Nanobody recognition of a bacterial acylphosphatase

The target is a bacterial acylphosphatase: MVMALRTVYLLVTGKVQGVFFRQSTRRTAQALGLCGYVRNLASGQVEALVQGESSAVQVLITYCSTGPERARVDRLDQEELSSENLHQFLTLMGVDSIGEGFSLLPDR

The starting binder is a nanobody, numbered sequentially along its chain: QVQLQESGGGLVQPGGSLRLSCAASGSLSSAAVVGWYRQVPGKERELVATITHKGTTFFADSARGRFTISRGNAKNTVYLQMNNLKPEDTAVYYCWSLHLDDDVIQTWGQGTQVTVSS

Backbone model:
Amino acid sequence: MVMALRTVYLLVTGKVQGVFFRQSTRRTAQALGLCGYVRNLASGQVEALVQGESSAVQVLITYCSTGPERARVDRLDQEELSSENLHQFLTLMGVDSIGEGFSLLPDR
Amino acid sequence: QVQLQESGGGLVQPGGSLRLSCAASGSLSSAAVVGWYRQVPGKERELVATITHKGTTFFADSARGRFTISRGNAKNTVYLQMNNLKPEDTAVYYCWSLHLDDDVIQTWGQGTQVTVSS
Repeated sequence: MVMALRTVYLLVTGKVQGVFFRQSTRRTAQALGLCGYVRNLASGQVEALVQGESSAVQVLITYCSTGPERARVDRLDQEELSSENLHQFLTLMGVDSIGEGFSLLPDR
Repeated sequence: QVQLQESGGGLVQPGGSLRLSCAASGSLSSAAVVGWYRQVPGKERELVATITHKGTTFFADSARGRFTISRGNAKNTVYLQMNNLKPEDTAVYYCWSLHLDDDVIQTWGQGTQVTVSS
């Protein structure tokens, strides 16, 4: 049986910038074998796009709901993305594509 | 680094309960996520439940409403309380932890068998 890829967009609200949130998310995603990206937004939020095996994606979502010790996560918004919607979504987010790894993107 | 050891598995009738324990050789308070997977022979391991350092929990659909997870802060222990067990819960249950110190480290226990059968 081939494992289906799961793709989720995450938007994290709270005290989440300047507290190692992006870097810990990337390191966790890499350890879980996930693809995607994480970056800071001008709003003060952190966003991530996460793609991979469903259980691994869920572990990352769970981690992001708490974040590193210095973070305070007030809200975690999730949006499941289908493969047919992914390209258009990335275009809207100003991202050309996601590669085979997990990237730290410049702030938006 | 941290070693994990499960206990509490066994044979139970449908509708019964079991409490799994996972004891760590070191601190679980620094683990970013701790939880339980299970595996039926011939299938891939599936996530059952997780708990973060700050106490946030997740449960797979198959476990939600029947299972609870908790941390024993003083004992470096994680518990999985399984209620209203069904034959489809039969599996080897593995404790698992994720640490984010200098390196990102995943640690697995050896597994404990849970069998739900009349």

All structures and binding outcomes here come from computed models of the complex, and none is measured.

Trial 1 combines K54H in CDR2 with D103W in CDR3, and the predicted affinity moves sharply downward. In the starting design, which remains the incumbent, binder Lys54 rests against target Thr66 and Glu69 and hydrogen-bonds to the backbone of Pro68 and Ala71, while binder Asp103 only grazes target Arg27. The variant cannot be placed reliably on the target. Histidine may lack lysine's reach, or tryptophan may be too bulky, but the two effects cannot be separated.

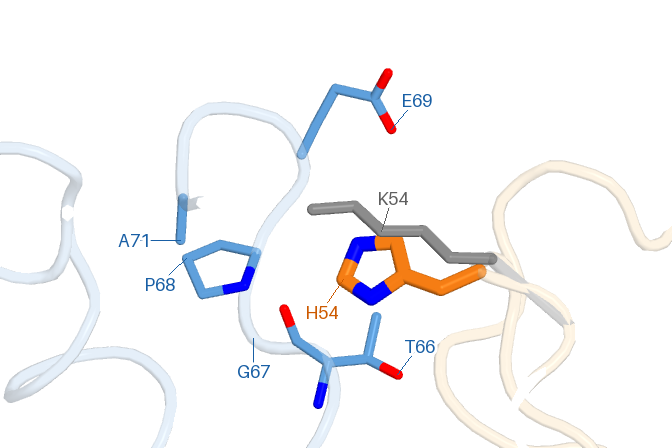
K54H, laid onto the earlier pose near target Thr66, Pro68, Glu69 and Ala71, with the old side chain gray, the new one orange and target residues blue. Each close-up shows one of several predicted models, with close polar atoms joined by dashes; some don't hold up in repeat predictions, and the text doesn't count them.

Trial 2 makes the CDR2 substitution T52R. Predicted affinity decreases greatly relative to the incumbent, which stays. Binder Thr52 lies against target Thr62 and Thr66, one helical turn apart, and hydrogen-bonds to Thr66. With arginine, no dependable binding geometry emerges, suggesting that a long, charged side chain has no room so close to the helix.

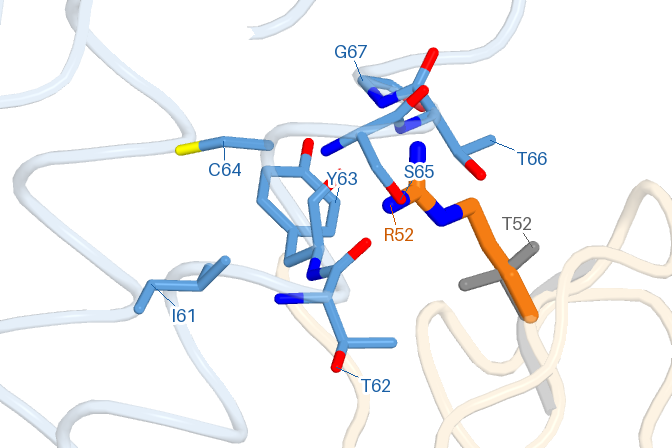
T52R, laid onto the earlier pose beside target Thr62, Tyr63 and Thr66.

In trial 3, the binder with F58L is predicted to underperform the incumbent, and the substitution is dropped. Binder Phe58, in CDR2, lies against target Gln58. Leucine keeps that contact and adds Thr62, so the contacts alone do not explain the loss. A broad, flat ring may cover this helical surface better than a branched chain.

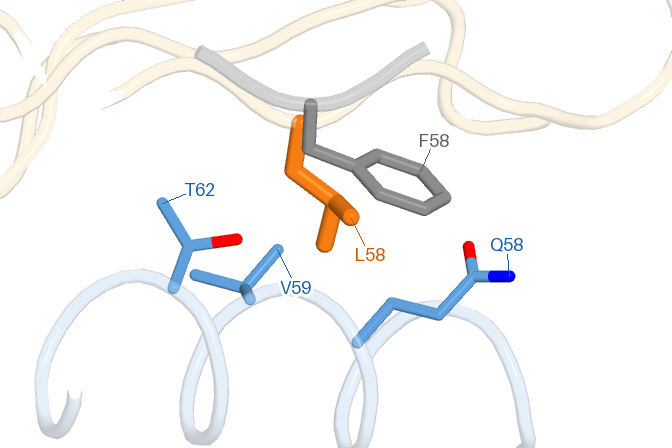
F58L with target Gln58, Val59 and Thr62.

Trial 4 compares T52V with the incumbent. Its predicted binding is weaker, and threonine stays. Valine has nearly the same shape and still touches target Thr62 and Thr66, but it cannot hydrogen-bond to Thr66. New contacts from binder Trp96 to target Leu32 and from binder Leu100 to target Arg27 do not compensate. The hydroxyl therefore appears useful beside these polar residues.

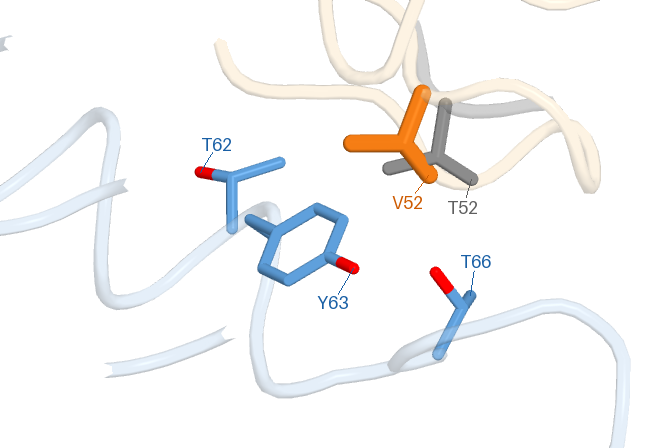
T52V with target Thr62, Tyr63 and Thr66.

Under Q106F in CDR3, trial 5, the modelled affinity moves downward, leaving the incumbent in place. Binder Gln106 hydrogen-bonds to the backbone of target Ala31, whereas phenylalanine leans on neighboring Leu32. The binder framework also gains contacts, from Tyr37 and Leu47 to target Ser55 and through a salt bridge from Arg45 to target Glu53. The lost hydrogen bond seems to be worth more than these additions.

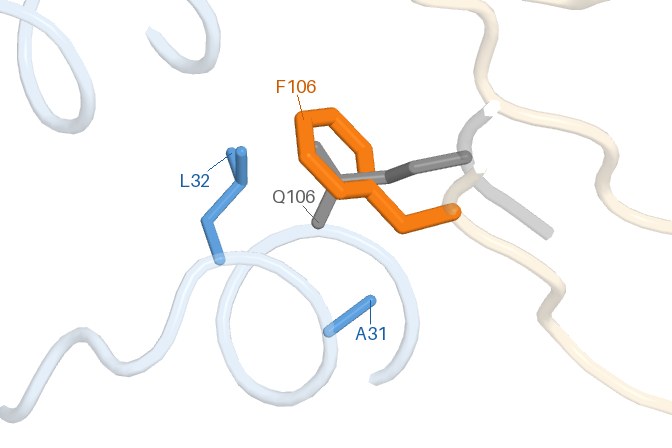
Q106F with target Ala31 and Leu32.

Trial 6 introduces D101L in CDR3. Predicted affinity is maintained at about the incumbent's level, and aspartate is kept. Both residues hydrogen-bond to target Arg27 through the binder's main chain, which probably explains why exchanging a charge for a hydrocarbon matters little. Binder Lys54 stops packing against target Glu69, at no evident cost.

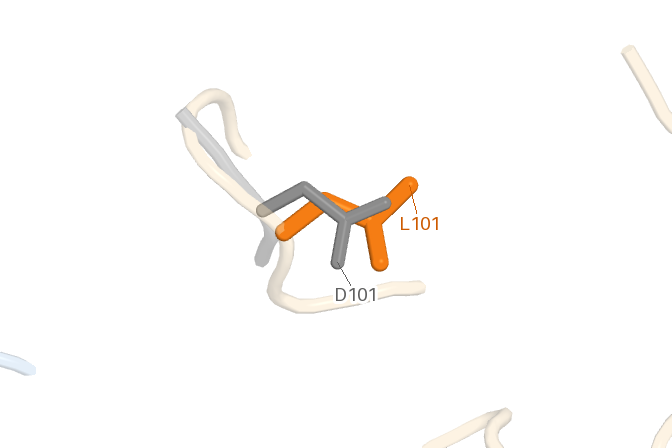
D101L, with no target residue close enough to be drawn.

In trial 7, the binder with F59G is predicted to outbind the incumbent and takes its place. Neither phenylalanine nor glycine at this CDR2 position makes a lasting contact with the target. The difference appears at binder Leu47, in the framework, which now lies against target Ser55 and forms a backbone hydrogen bond to it. Removing the ring or loosening the backbone may let the framework settle closer. Those contacts also arose with Q106F, however, so they do not guarantee a gain.

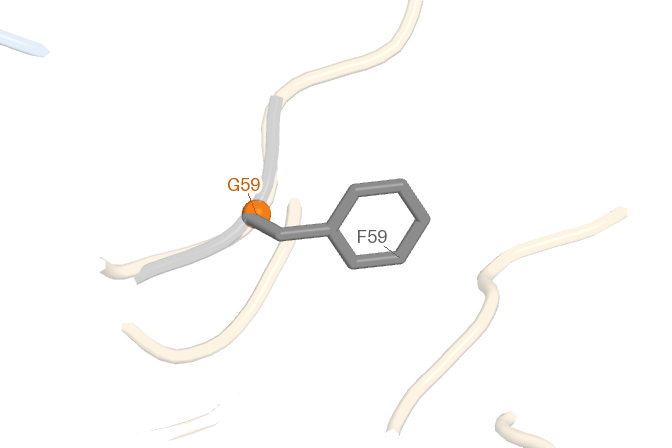
F59G, with no target residue near enough to be shown.

Trial 8 sets T52Q/D103Q against the new incumbent. Its computed binding is far poorer, and neither substitution is kept. The model finds no convincing arrangement to replace the one in which binder Thr52 meets target Thr62 and Thr66 and binder Asp103 brushes target Arg27. Crowding at position 52 would agree with the arginine result, although the second substitution may contribute.

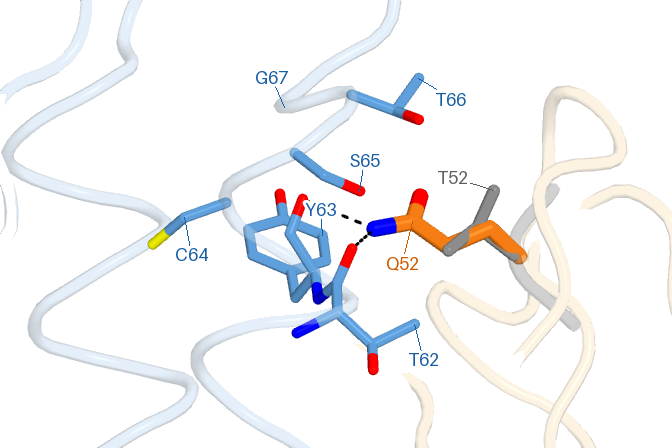
T52Q with target Thr62, Ser65 and Thr66.

Under T52S/T56V, both in CDR2, the predicted affinity moves upward in trial 9, and this variant becomes the incumbent. Binder Ser52 rests on target Thr66, without threonine's packing against Thr62 or, in this model, its hydrogen bond. Binder position 56 trades a hydrogen bond to target Thr66 for packing against Ser65. Meanwhile, binder Val33 and Thr50 reach target Thr62, and binder Phe58 reaches target Ile61. Binder Leu47 loses target Val59, and binder Lys54 loses target Glu69. The pair seems to reseat the binder along the helix, but neither substitution can be credited alone.

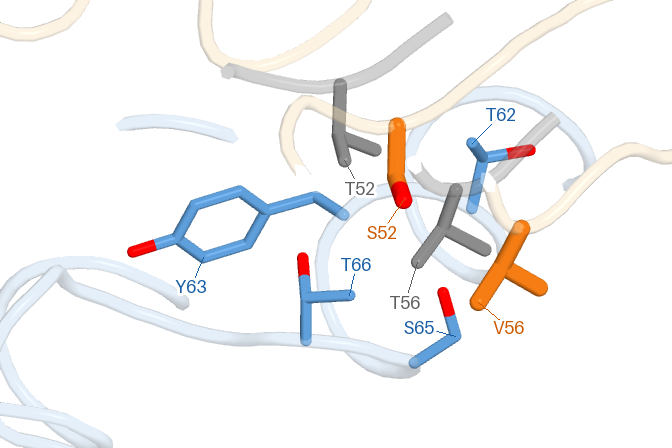
T52S/T56V with target Thr62, Tyr63, Ser65 and Thr66.

Following D103N in trial 10, predicted affinity is essentially maintained, and the incumbent stands. Asparagine, like aspartate, makes only glancing contact with target Arg27. The binder's negative charge here seems to contribute little, despite the positive charge nearby.

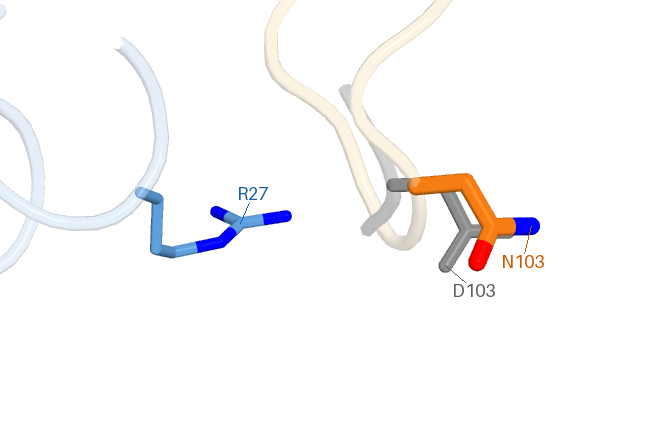
D103N with target Arg27.

In trial 11, the binder with L100V in CDR3 is expected to match the incumbent, so leucine stays. Binder Leu100 lies against target Tyr63, and valine touches both Tyr63 and Thr28. Elsewhere, binder Val33 loses target Val59, and binder Phe58 loses target Ile61 and Thr62. These shifts may offset one another, and either aliphatic side chain appears to suit the tyrosine ring.

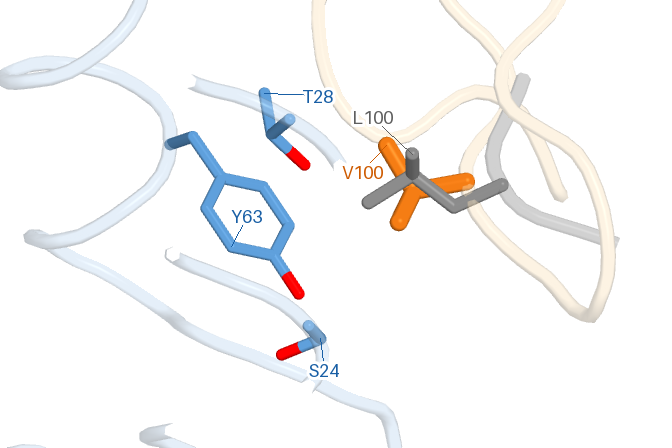
L100V with target Ser24, Thr28 and Tyr63.

Trial 12 weighs Q106V against the incumbent. Its binding is predicted to be weaker, and glutamine is retained. Valine gives up the hydrogen bond to the backbone of target Ala31 and finds no stable partner, although binder Leu98 gains contact with target Leu32. Both a large and a small nonpolar residue have now fared worse here, which points to the value of glutamine's amide.

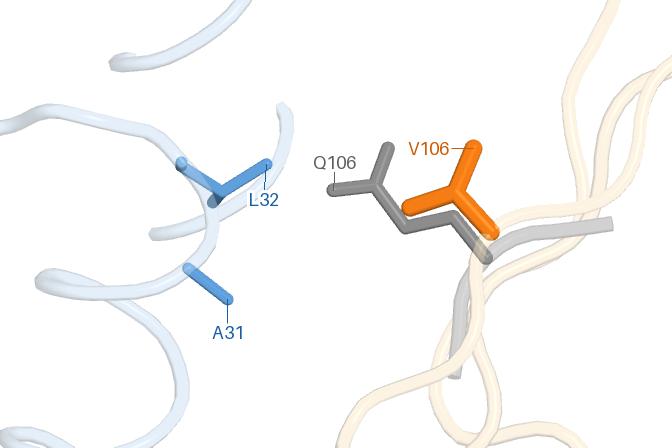
Q106V with target Ala31 and Leu32.

Under H53R in CDR2, trial 13, the computed affinity moves upward, and the variant becomes the incumbent. Binder His53 hydrogen-bonds to the backbone of target Gly67, where the helix gives way to a loop. Arginine keeps that bond, adds another to the backbone of Pro68 and lies against Thr66, while binder Ser52 shifts its packing from target Thr66 to Thr62. A flexible chain ending in several hydrogen-bond donors plausibly suits the carbonyl groups exposed at the end of a helix.

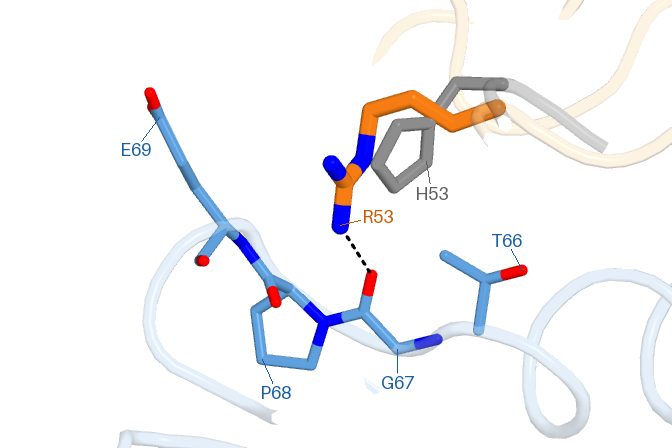
H53R with target Thr66, Gly67, Pro68 and Glu69.

Following R53Y in trial 14, predicted affinity decreases relative to this incumbent, and arginine stays. Tyrosine keeps arginine's contacts, adds packing against target Gly67 and also hydrogen-bonds to the backbone of Glu69, though binder Ser52 no longer packs against target Thr62. The local contacts do not account for the decline. Arginine's charge or flexibility may matter more than an additional bond.

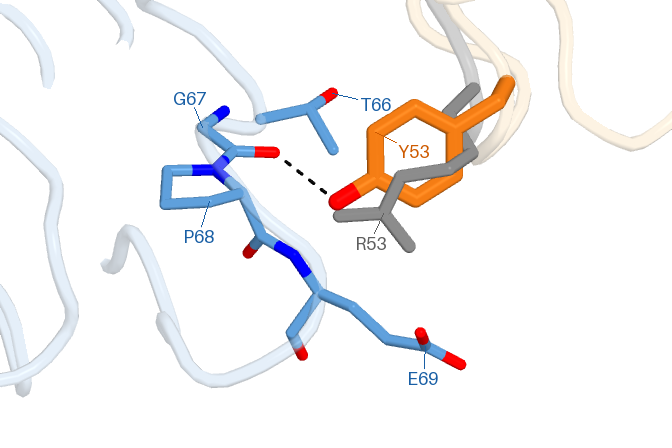
R53Y with target Thr66, Gly67, Pro68 and Glu69.

In trial 15, the binder with S52Q/D101N is predicted to underperform the incumbent by a wide margin and is discarded. In the incumbent, binder Ser52 touches target Thr62 and hydrogen-bonds to Thr66, and the main chain of binder Asp101 bonds to target Arg27. The variant yields no trustworthy complex. Since position 101 tolerated leucine and every longer residue at 52 has accompanied a steep fall, glutamine is the likelier cause, though it is not tested alone.

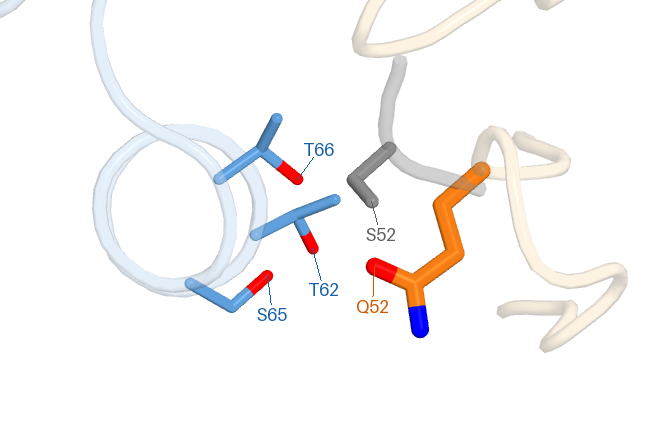
S52Q with target Thr62, Ser65 and Thr66.

Trial 16 compares V33T/T50S with the incumbent. Its modelled binding is much weaker, and both original residues remain. Binder Val33, in CDR1, covers target Val59, Thr62 and Tyr63, while binder Thr50, in CDR2, both touches and hydrogen-bonds to target Thr62. The variant's placement is too uncertain to give contacts. Adding a hydroxyl to a largely nonpolar patch and removing a methyl beside it could each weaken the packing.

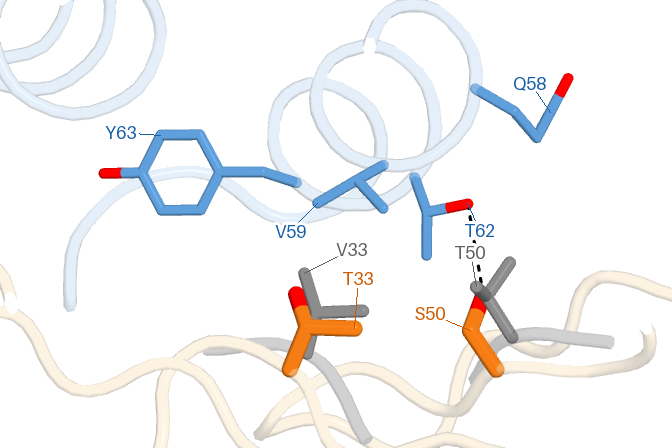
V33T/T50S with target Gln58, Val59, Thr62 and Tyr63.

Under V56L, trial 17, the predicted affinity moves downward, so valine stays. Leucine still rests on target Ser65, but binder Ser52 loses its packing against target Thr62, and binder Phe58 loses target Gln58. The longer side chain may prop CDR2 away from the helix.

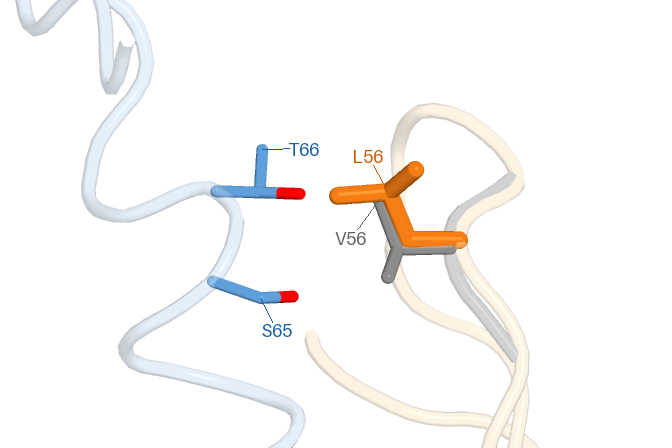
V56L with target Ser65 and Thr66.

Following T50R/L98E in trial 18, predicted affinity decreases steeply, and the incumbent is unchanged. Binder Thr50 fits against target Thr62 with a hydrogen bond, and binder Leu98, in CDR3, lies on target Thr28 and Leu32. No credible docking survives the two substitutions. Each puts a charge into a packed, uncharged site, and arginine adds bulk, so either could be responsible.

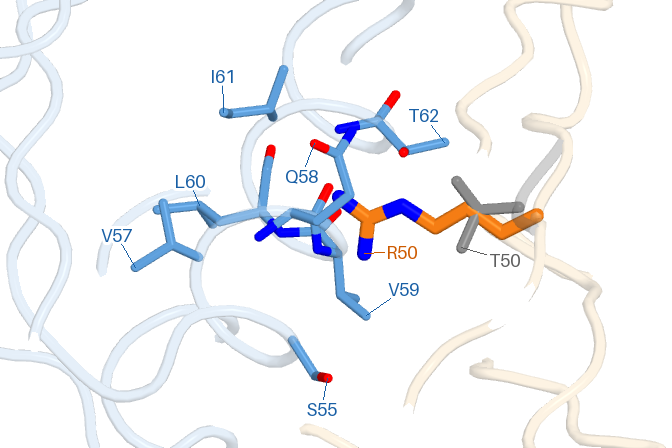
T50R, laid onto the earlier pose beside target Gln58, Val59 and Thr62.

In trial 19, the binder with F58V is predicted to underperform the incumbent, and phenylalanine is kept. The ring of binder Phe58 spans target Gln58, Ile61, Thr62 and Ser65, whereas valine reaches only Gln58 and Thr62. Binder Leu47 also loses its backbone hydrogen bond to target Ser55. Together with the leucine result, this suggests that the site rewards a broad aromatic surface.

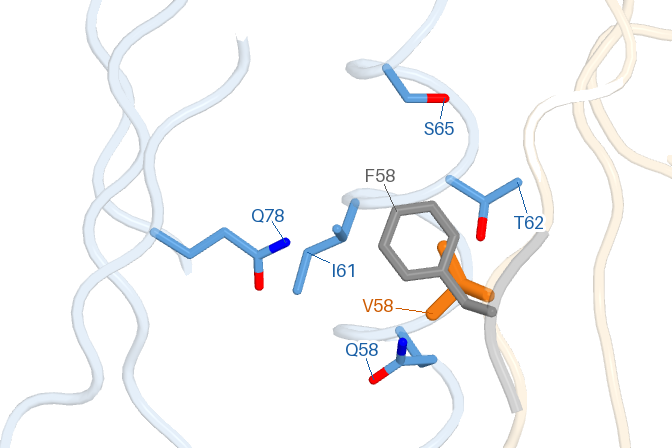
F58V with target Gln58, Ile61, Thr62 and Ser65.

The best design overall carries T52S/H53R/T56V/F59G. Its interface is modelled with confidence, and it is predicted to bind far better than the starting nanobody.

Its sequence is: QVQLQESGGGLVQPGGSLRLSCAASGSLSSAAVVGWYRQVPGKERELVATISRKGVTFGADSARGRFTISRGNAKNTVYLQMNNLKPEDTAVYYCWSLHLDDDVIQTWGQGTQVTVSS

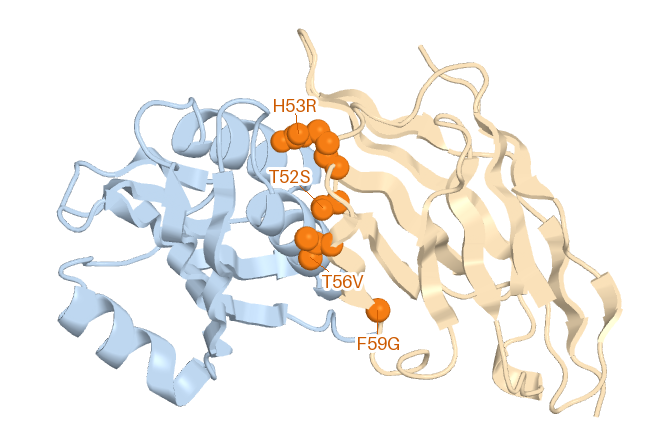
The whole final complex, with the target pale blue, the binder pale orange and the side chains that differ from the start as orange spheres.

The predictions favor a binder that fits closely along the target helix from Ser55 to Thr66. On the binder, that means a small hydroxyl-bearing residue at 52, compact valine at 56 and an aromatic ring at 58, with Val33 and Thr50 retained against target Thr62. Arginine is preferred at binder position 53, where it meets the target backbone at Gly67 and Pro68. Glycine is preferred to phenylalanine at binder position 59, apparently for an indirect effect.

Toward the target helix bearing Arg27 to Leu32, the models support keeping binder Leu98 against Thr28 and Leu32, with an aliphatic residue at binder position 100 reaching across to target Tyr63. Glutamine is favored over nonpolar residues at binder position 106, although its bond to target Ala31 is not among the final design's contacts. Binder positions 101 and 103 appear not to need their charge. The changes to avoid are long side chains at binder position 52, leucine at 56, smaller aliphatic residues at 58 and, on the evidence of paired substitutions only, added polarity or charge at 33, 50 and 98.